Designing a nanobody against a Streptomycetaceae anti-sigma factor antagonist

Target sequence: MTTLPPPALRITVTRGARELTVDVAGDLDYDTVDHLVETVSEQLARHPEVRGVRLDFAELSWIDSVGLSALLMIHRRTRAVGGVLYLENRPALLERLLRQTGTLGHLTARPGRDEGATGANVT

Starting nanobody sequence: QVQLQESGGGLVQAGGSLRLSCAASAALFTNSLLGWYRQAPGKERAAAAAAYGNTAVFAADSVKGRFTISRDNAKNTVYLQMNSLKPEDTAVYYCAALPASRNLPIYWGQGTQVTVSS

Here is the predicted structure of the unmutated complex.
Amino acid sequence: MTTLPPPALRITVTRGARELTVDVAGDLDYDTVDHLVETVSEQLARHPEVRGVRLDFAELSWIDSVGLSALLMIHRRTRAVGGVLYLENRPALLERLLRQTGTLGHLTARPGRDEGATGANVT
Amino acid sequence: QVQLQESGGGLVQAGGSLRLSCAASAALFTNSLLGWYRQAPGKERAAAAAAYGNTAVFAADSVKGRFTISRDNAKNTVYLQMNSLKPEDTAVYYCAALPASRNLPIYWGQGTQVTVSS
């Protein structure tokens, strides 16, 4: 144990005025998912002005079903505070997992398409 | 070898309730995203509800508030409690397990028929 490998998951958070961008690099699995879920949840709690959460997967190396569970949880928590989740730069392995499990539509739904303010009758 | 076995399906009147059970092998139960899918006649199989560990992580909008996923760790069994059933809930219900492995297989049960009469 004289040399430490680089972290299996690397998270970079960037905040805009109403948007949270989270770069997700490396492996999203059993050993790493809690770090991502906790990071996003803390940012949402500390910054109630956030209206969008962008997860950027350009450097995602691997994801399994536990990683999918984390994305589902992040989606729930983002929607619970009125925010919208965006899954950006999805590599092929993530695209296939979301399609194979039938979760793509759920995780990429927008308020006007699924339910939300723009779907309400205003008369 | 059977790794997932559903039970509890049947015929029920609209407004009624059923509880589906899925007995899983210990290996699949411990480290999998566990869920229920359903396939209505003429439709594609669609996710209804899912849990990881003791936490429900997903419920489809069409079943939210009516279906509850839970588990019994001592029996390696996951449940789907279905309340306020509607005729459109008629489908074959499949237990599914997605193990936390890099192989990413989906294991399916054989399915159990749920029929909701009006």

The target's site combines a helical surface, including Ser65, Val66, Leu68, Leu72, Leu97 and Thr101, with the loop residues Tyr30, Trp62, Ile63 and Asp64. The nanobody meets it with all three binding loops (CDR1, CDR2 and CDR3) and its framework residue Tyr37. Numbering is sequential along each chain, and every swap is in the nanobody. All structures and binding effects here are computed estimates, and none has been measured.

What does Phe58Arg, in CDR2, do to the starting design?

Result: It is predicted to impair binding severely. Phe58 rests against the target's Leu72 and His106, whereas the arginine variant has no reliable placement on the target. A charged side chain probably suits this partly hydrophobic patch poorly. The starting design stays.

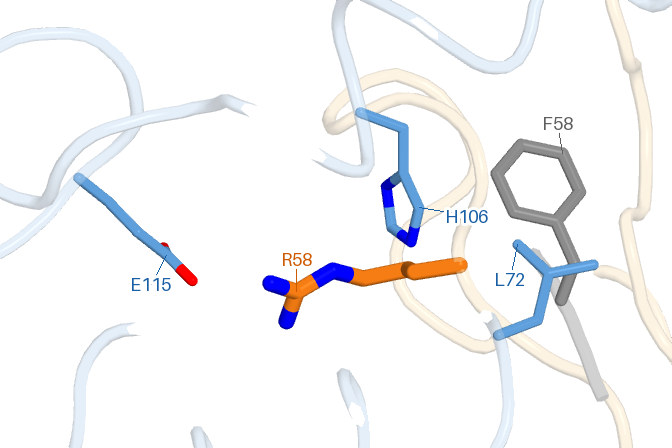
Phe58Arg, laid onto the earlier pose near the target's Leu72, His106 and Glu115, with the old side chain gray, the new one orange and target residues blue. The close-ups each come from a single predicted structure, whose polar contacts are dashed; only those that persist from model to model count as bonds in the text.

How does the starting design respond to Ala100Pro, in CDR3?

Result: The swap is expected to enhance affinity. Alanine only grazes the target's Asp64, Ser65 and Val66, while proline sits against Val66. Its ring offers more nonpolar surface and may also steady the loop. This becomes the best design so far, the base for further swaps.

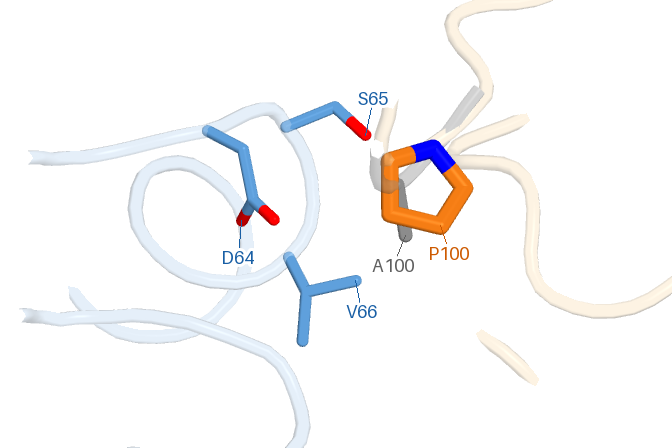
Ala100Pro beside the target's Asp64, Ser65 and Val66.

What happens with Arg102Tyr, also in CDR3?

Result: The complex is predicted to be strongly destabilized. Both side chains lie against the target's Trp62, and the nanobody's Trp108 gains a contact with Val122 in the target's tail. These contacts do not explain the loss, though arginine's positive charge may matter near an aromatic ring. Arg102 stays.

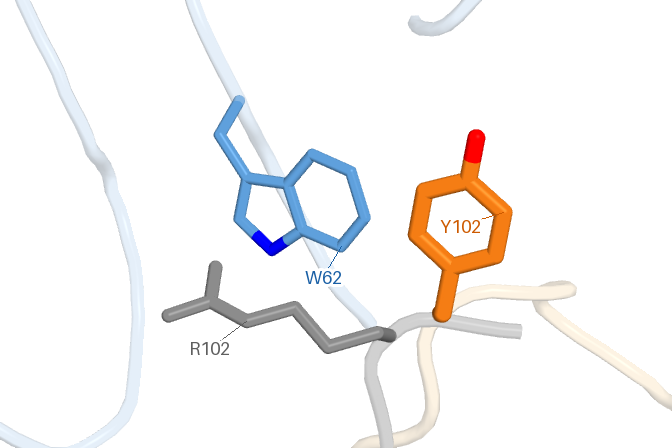
Arg102Tyr next to the target's Trp62.

What comes of combining Ala56Pro and Phe58Leu in CDR2 with Leu104Asn in CDR3?

Result: Together they are predicted to improve binding. Leu104 lies against the target's Trp62 and Asp64; asparagine keeps Trp62, reaches Leu97 and hydrogen bonds to the backbone of Ile63. Leu58 preserves the contacts with the target's Leu72 and His106, and Pro56 skims Met73 as well as Arg76. The new hydrogen bond is a plausible contributor, but no swap is tested alone. All three are carried forward.

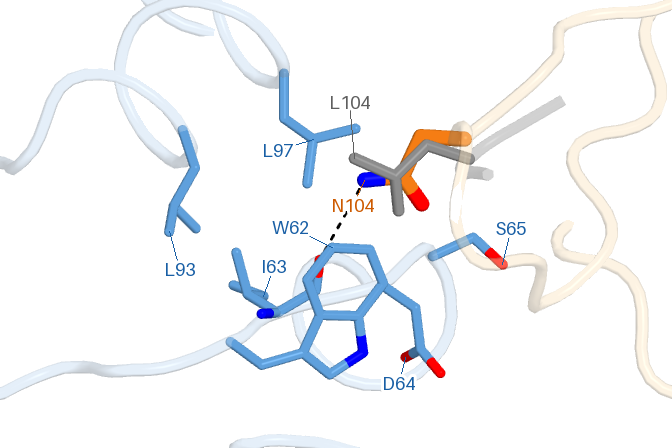
Leu104Asn among the target's Trp62, Ile63, Asp64, Ser65, Leu93 and Leu97.

How do Asn31Leu in CDR1, Thr55Met in CDR2 and Pro100Ser fare together?

Result: Affinity is expected to fall sharply. Leu31 loses asparagine's faint contact with the target's Val66, while Met55 settles more firmly against Met73. Ser100 trades proline's packing against the target's Asp64 and Val66 for hydrogen bonds to Asp64 and Ser65. Polar bonds, which compete with water, may be a poor substitute for that packing. None of the swaps is kept.

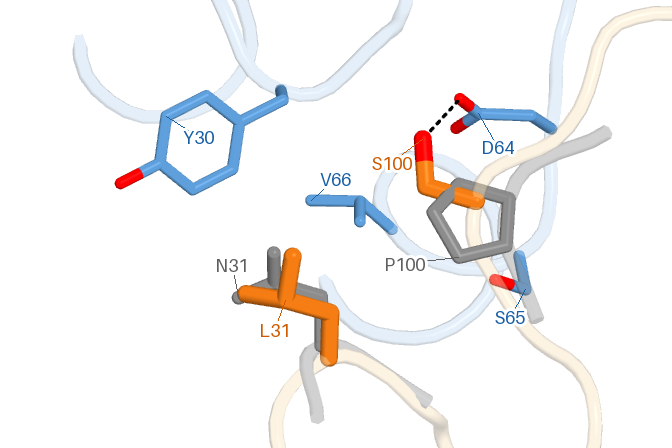
Pro100Ser and Asn31Leu, with the target's Tyr30, Asp64, Ser65 and Val66.

What about Asn31Gly and Leu34His in CDR1, along with Pro56Val?

Result: This variant is predicted to stabilize the complex. Position 31 still brushes the target's Val66, position 34 makes no lasting contact either way, and Val56 grazes Arg76 but no longer Met73. The nanobody's Arg102 even leaves the target's Trp62. The contacts give no clear reason for the gain, which might lie in loop shape. This is now the best design so far.

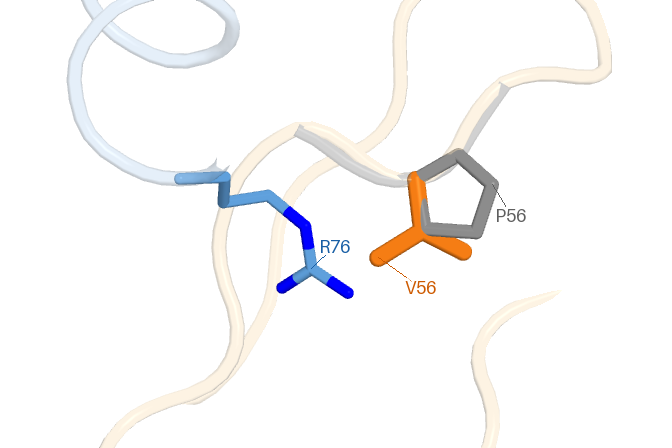
Pro56Val near the target's Arg76.

What is the effect of Gly31Lys, Tyr52Gly and Pro99Val, one in each loop?

Result: They are predicted to impair binding greatly, and no dependable bound arrangement emerges. Beforehand, Tyr52 covers the target's Val66 and Ser69, Pro99 makes a backbone hydrogen bond to Ser65, and Gly31 is just within reach of Val66. Removing the tyrosine ring may leave a gap, though either other swap could share the blame. The variant is dropped.

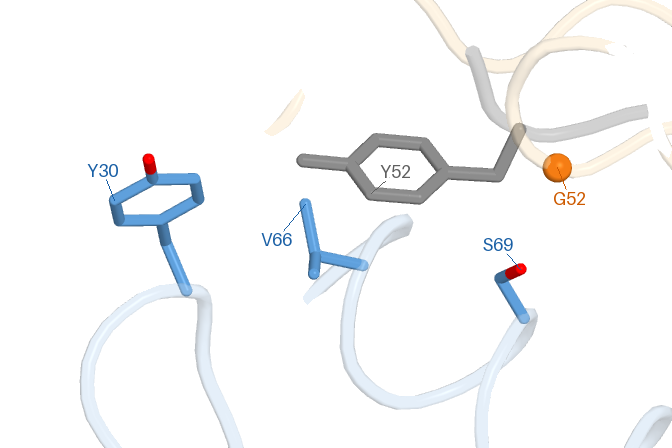
Tyr52Gly, with the target's Tyr30, Val66 and Ser69.

Where do Ala59Thr in CDR2, Pro100His and Asn104Phe lead?

Result: A large drop in affinity is expected. Thr59 gains a hydrogen bond to the target's Arg76, His100 meets Tyr30 and Val66, and Phe104 spreads over Trp62, Ile63, Asp64, Leu93 and Leu97. However, position 104 loses its hydrogen bond to Ile63, and the nanobody's Leu98 moves from the target's Thr101 toward Ser65. The bulky rings may add contacts at the cost of CDR3's fit. None of these swaps is retained.

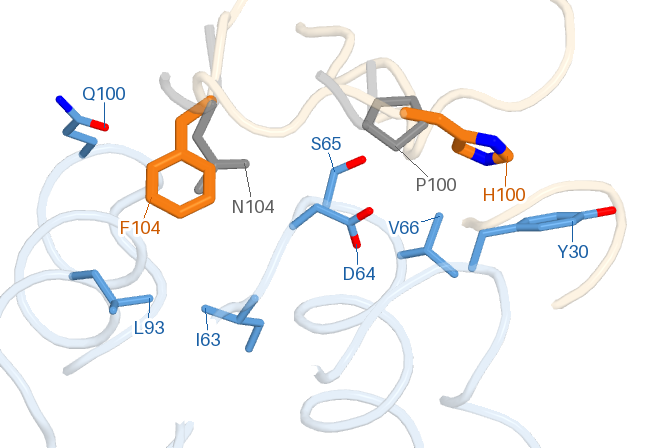
Asn104Phe and Pro100His amid the target's Tyr30, Ile63, Asp64, Ser65, Val66, Leu93 and Gln100.

How does a variant with Gly31Thr, plus Leu98Ser and Asn103Lys in CDR3, compare?

Result: It is predicted to destabilize the complex markedly. Ser98 makes extra hydrogen bonds to the target's Ser65 but gives up leucine's contact with Thr101. Thr31 grazes the target's Tyr30 instead of Val66, and Lys103 loses a light touch on Trp62. The nanobody shifts, breaking the bonds from its Tyr37 and Asn104 to the target's backbone, which probably outweighs the new ones. The best design so far is unchanged.

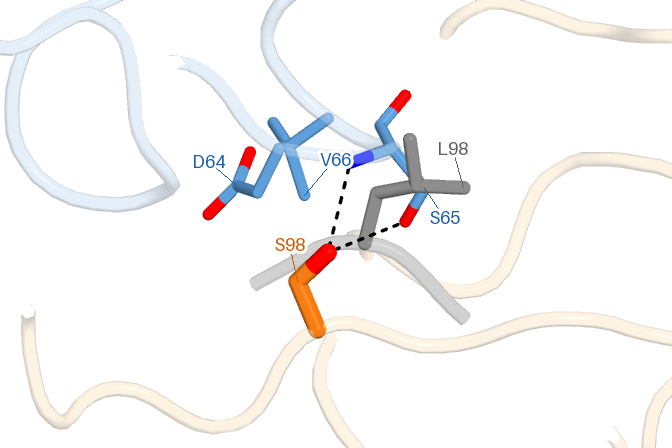
Leu98Ser by the target's Asp64, Ser65 and Val66, with the old binder laid onto the new pose.

What does Ile106Gly, in CDR3, do by itself?

Result: Predicted binding is greatly impaired. Isoleucine leans on the target's Gln100 and Thr101, and glycine has no side chain to do so. The nanobody's Arg102 returns to the target's Trp62, but Asn104 loses both Ile63 and Leu97, suggesting that Ile106 also supports the neighboring loop. Isoleucine stays.

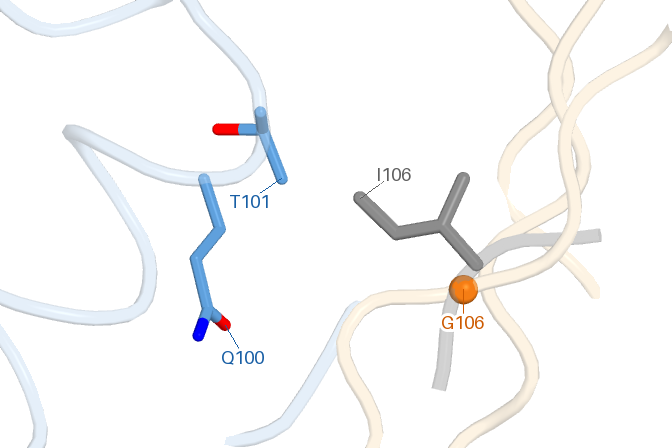
Ile106Gly opposite the target's Gln100 and Thr101.

And what does Leu98Gln do alone?

Result: It is expected to reduce affinity substantially. The backbone hydrogen bond to the target's Ser65 survives, but the packing against Thr101 goes, while the nanobody's Asn104 picks up Asp64. Serine loses the same Thr101 contact, so position 98 appears to need a hydrophobic side chain. Leucine is kept.

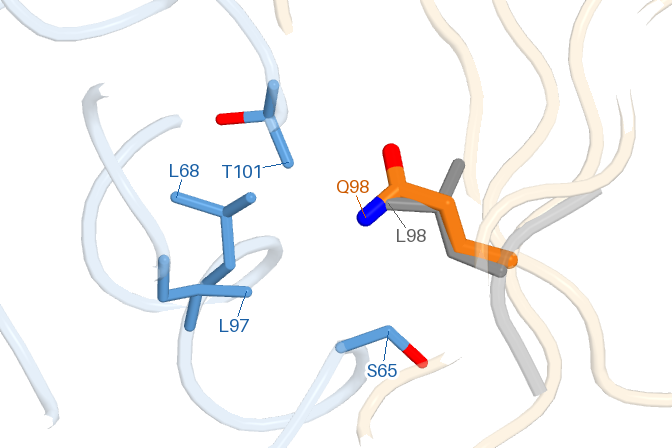
Leu98Gln, with the target's Ser65, Leu68, Leu97 and Thr101.

What follows from Thr30Arg in CDR1, Tyr52Phe and Asn104Leu?

Result: The combination is predicted to destabilize the complex considerably. Position 30 has no persistent contact before or after, and Phe52 covers the target's Val66 and Ser69 as tyrosine does. Leu104 touches the target's Asp64 and Leu97 but, like phenylalanine, cannot make asparagine's hydrogen bond to Ile63. That is the clearest loss, although it is not isolated. The swaps are discarded.

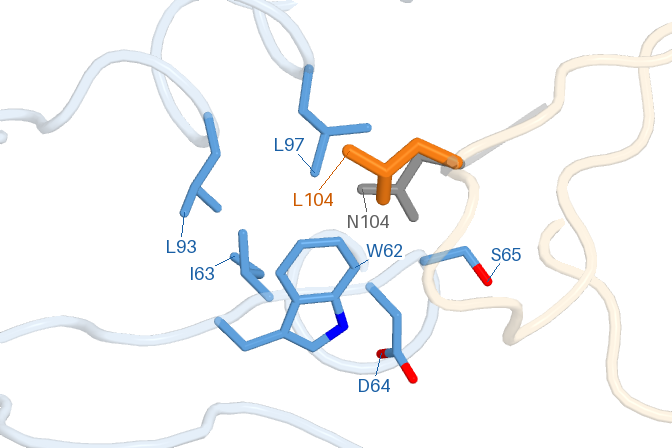
Asn104Leu surrounded by the target's Trp62, Ile63, Asp64, Ser65, Leu93 and Leu97.

What if Gly31Asn, Val56Pro and Pro100Ala restore three earlier residues?

Result: Affinity is expected to decrease. Asn31 has no regular target contact, and Pro56 again skims the target's Met73 and Arg76. Ala100 makes a backbone hydrogen bond to the target's Ser65 but lacks the packing against Asp64 and Val66, consistent with proline's earlier advantage in a single swap. The reversions are not adopted.

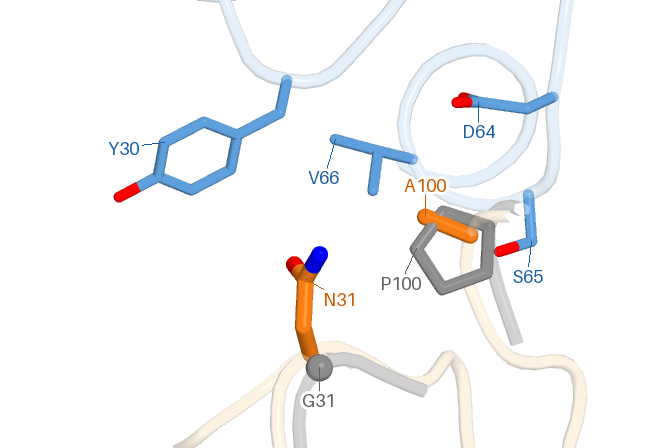
Pro100Ala and Gly31Asn near the target's Tyr30, Asp64, Ser65 and Val66.

How do Leu33Tyr in CDR1, Leu58Gln and Pro100Ala work out?

Result: They are predicted to impair binding heavily, leaving the nanobody's position uncertain. The original residues all pack against the target: Leu33 at Leu68, Leu58 at Leu72 and His106, and Pro100 at Asp64 and Val66. Tyrosine may be too large and glutamine too polar, but their effects cannot be separated. The variant is set aside.

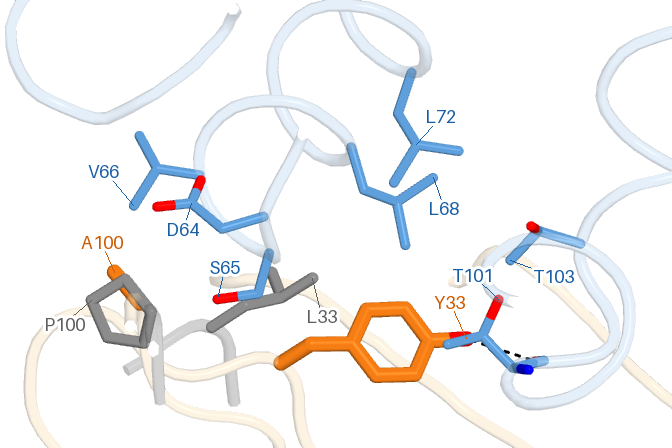
Leu33Tyr and Pro100Ala, with the target's Asp64, Ser65, Val66, Leu68, Leu72, Thr101 and Thr103.

What happens when Pro100Ala comes with Asn103Ser and Ile106Phe?

Result: The expected affinity is much lower. Ser103 still brushes the target's Trp62, and Phe106 still meets Gln100 and Thr101. Ala100 again exchanges packing for a backbone bond to the target's Ser65, while the nanobody's Pro99 loses its own bond there and Leu98 leaves the target's Thr101. CDR3 seems to sit less well overall, so none of the three is kept.

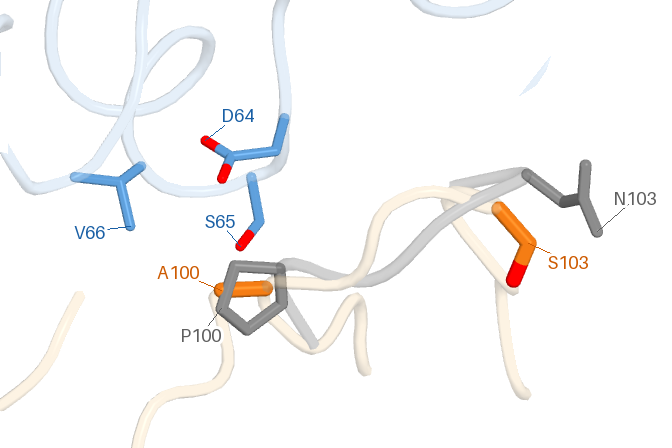
Pro100Ala and Asn103Ser, with the target's Asp64, Ser65 and Val66.

What does Leu58Arg do on its own?

Result: It is predicted to destabilize the complex severely. Leucine fits against the target's Leu72 and His106, but with arginine no convincing complex is modelled. This echoes Phe58Arg and suggests that the patch needs a nonpolar partner. Leu58 stays.

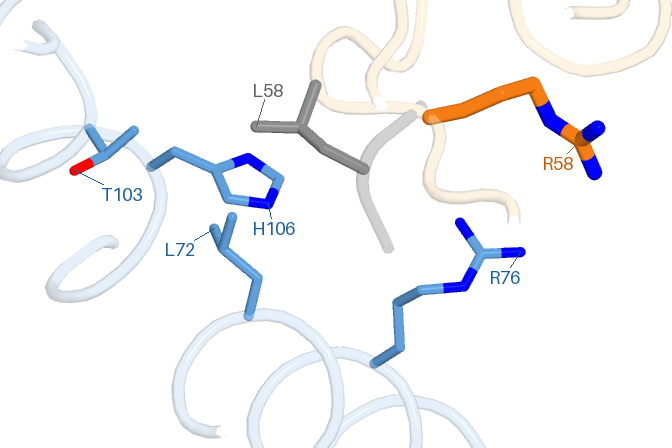
Leu58Arg, laid onto the earlier pose near the target's Leu72, Arg76, Thr103 and His106.

The best design overall carries Asn31Gly, Leu34His, Ala56Val, Phe58Leu, Ala100Pro and Leu104Asn. It is predicted to bind far better than the starting nanobody, and its interface is modelled with confidence.

Final nanobody sequence: QVQLQESGGGLVQAGGSLRLSCAASAALFTGSLHGWYRQAPGKERAAAAAAYGNTVVLAADSVKGRFTISRDNAKNTVYLQMNSLKPEDTAVYYCAALPPSRNNPIYWGQGTQVTVSS

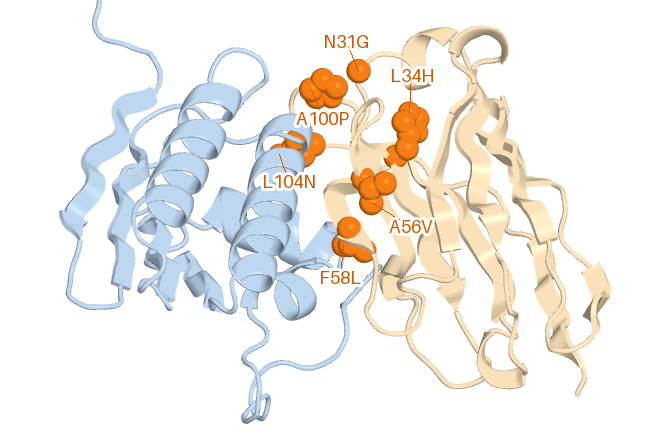
The whole final complex, with the target pale blue, the binder pale orange and side chains that differ from the start as orange spheres.

For this target, the predictions favor hydrophobic side chains of matching size along the helices. Single swaps support leucine or phenylalanine at nanobody position 58 against the target's Leu72 and His106, Leu98 against Thr101, Pro100 against Val66, and Ile106 against Gln100 and Thr101. They also favor arginine over tyrosine at 102, for unclear reasons.

With less direct evidence, the predictions favor the nanobody's Leu33 against the target's Leu68, an aromatic ring at 52 over Val66 and Ser69, and Asn104 bonding to the Ile63 backbone. The final model also has hydrogen bonds from the nanobody's Tyr37 to the target's Thr101 backbone and from the backbone of nanobody residues 98 and 99 to the target's Ser65, plus a salt bridge from the nanobody's Asp61 to the target's Arg79.

The predictions argue against charge at 58, polar side chains at 98, removing the side chain at 106, and replacing Pro100. Extra hydrogen bonds or larger rings are not predicted to help in the variants that give up this packing to gain them.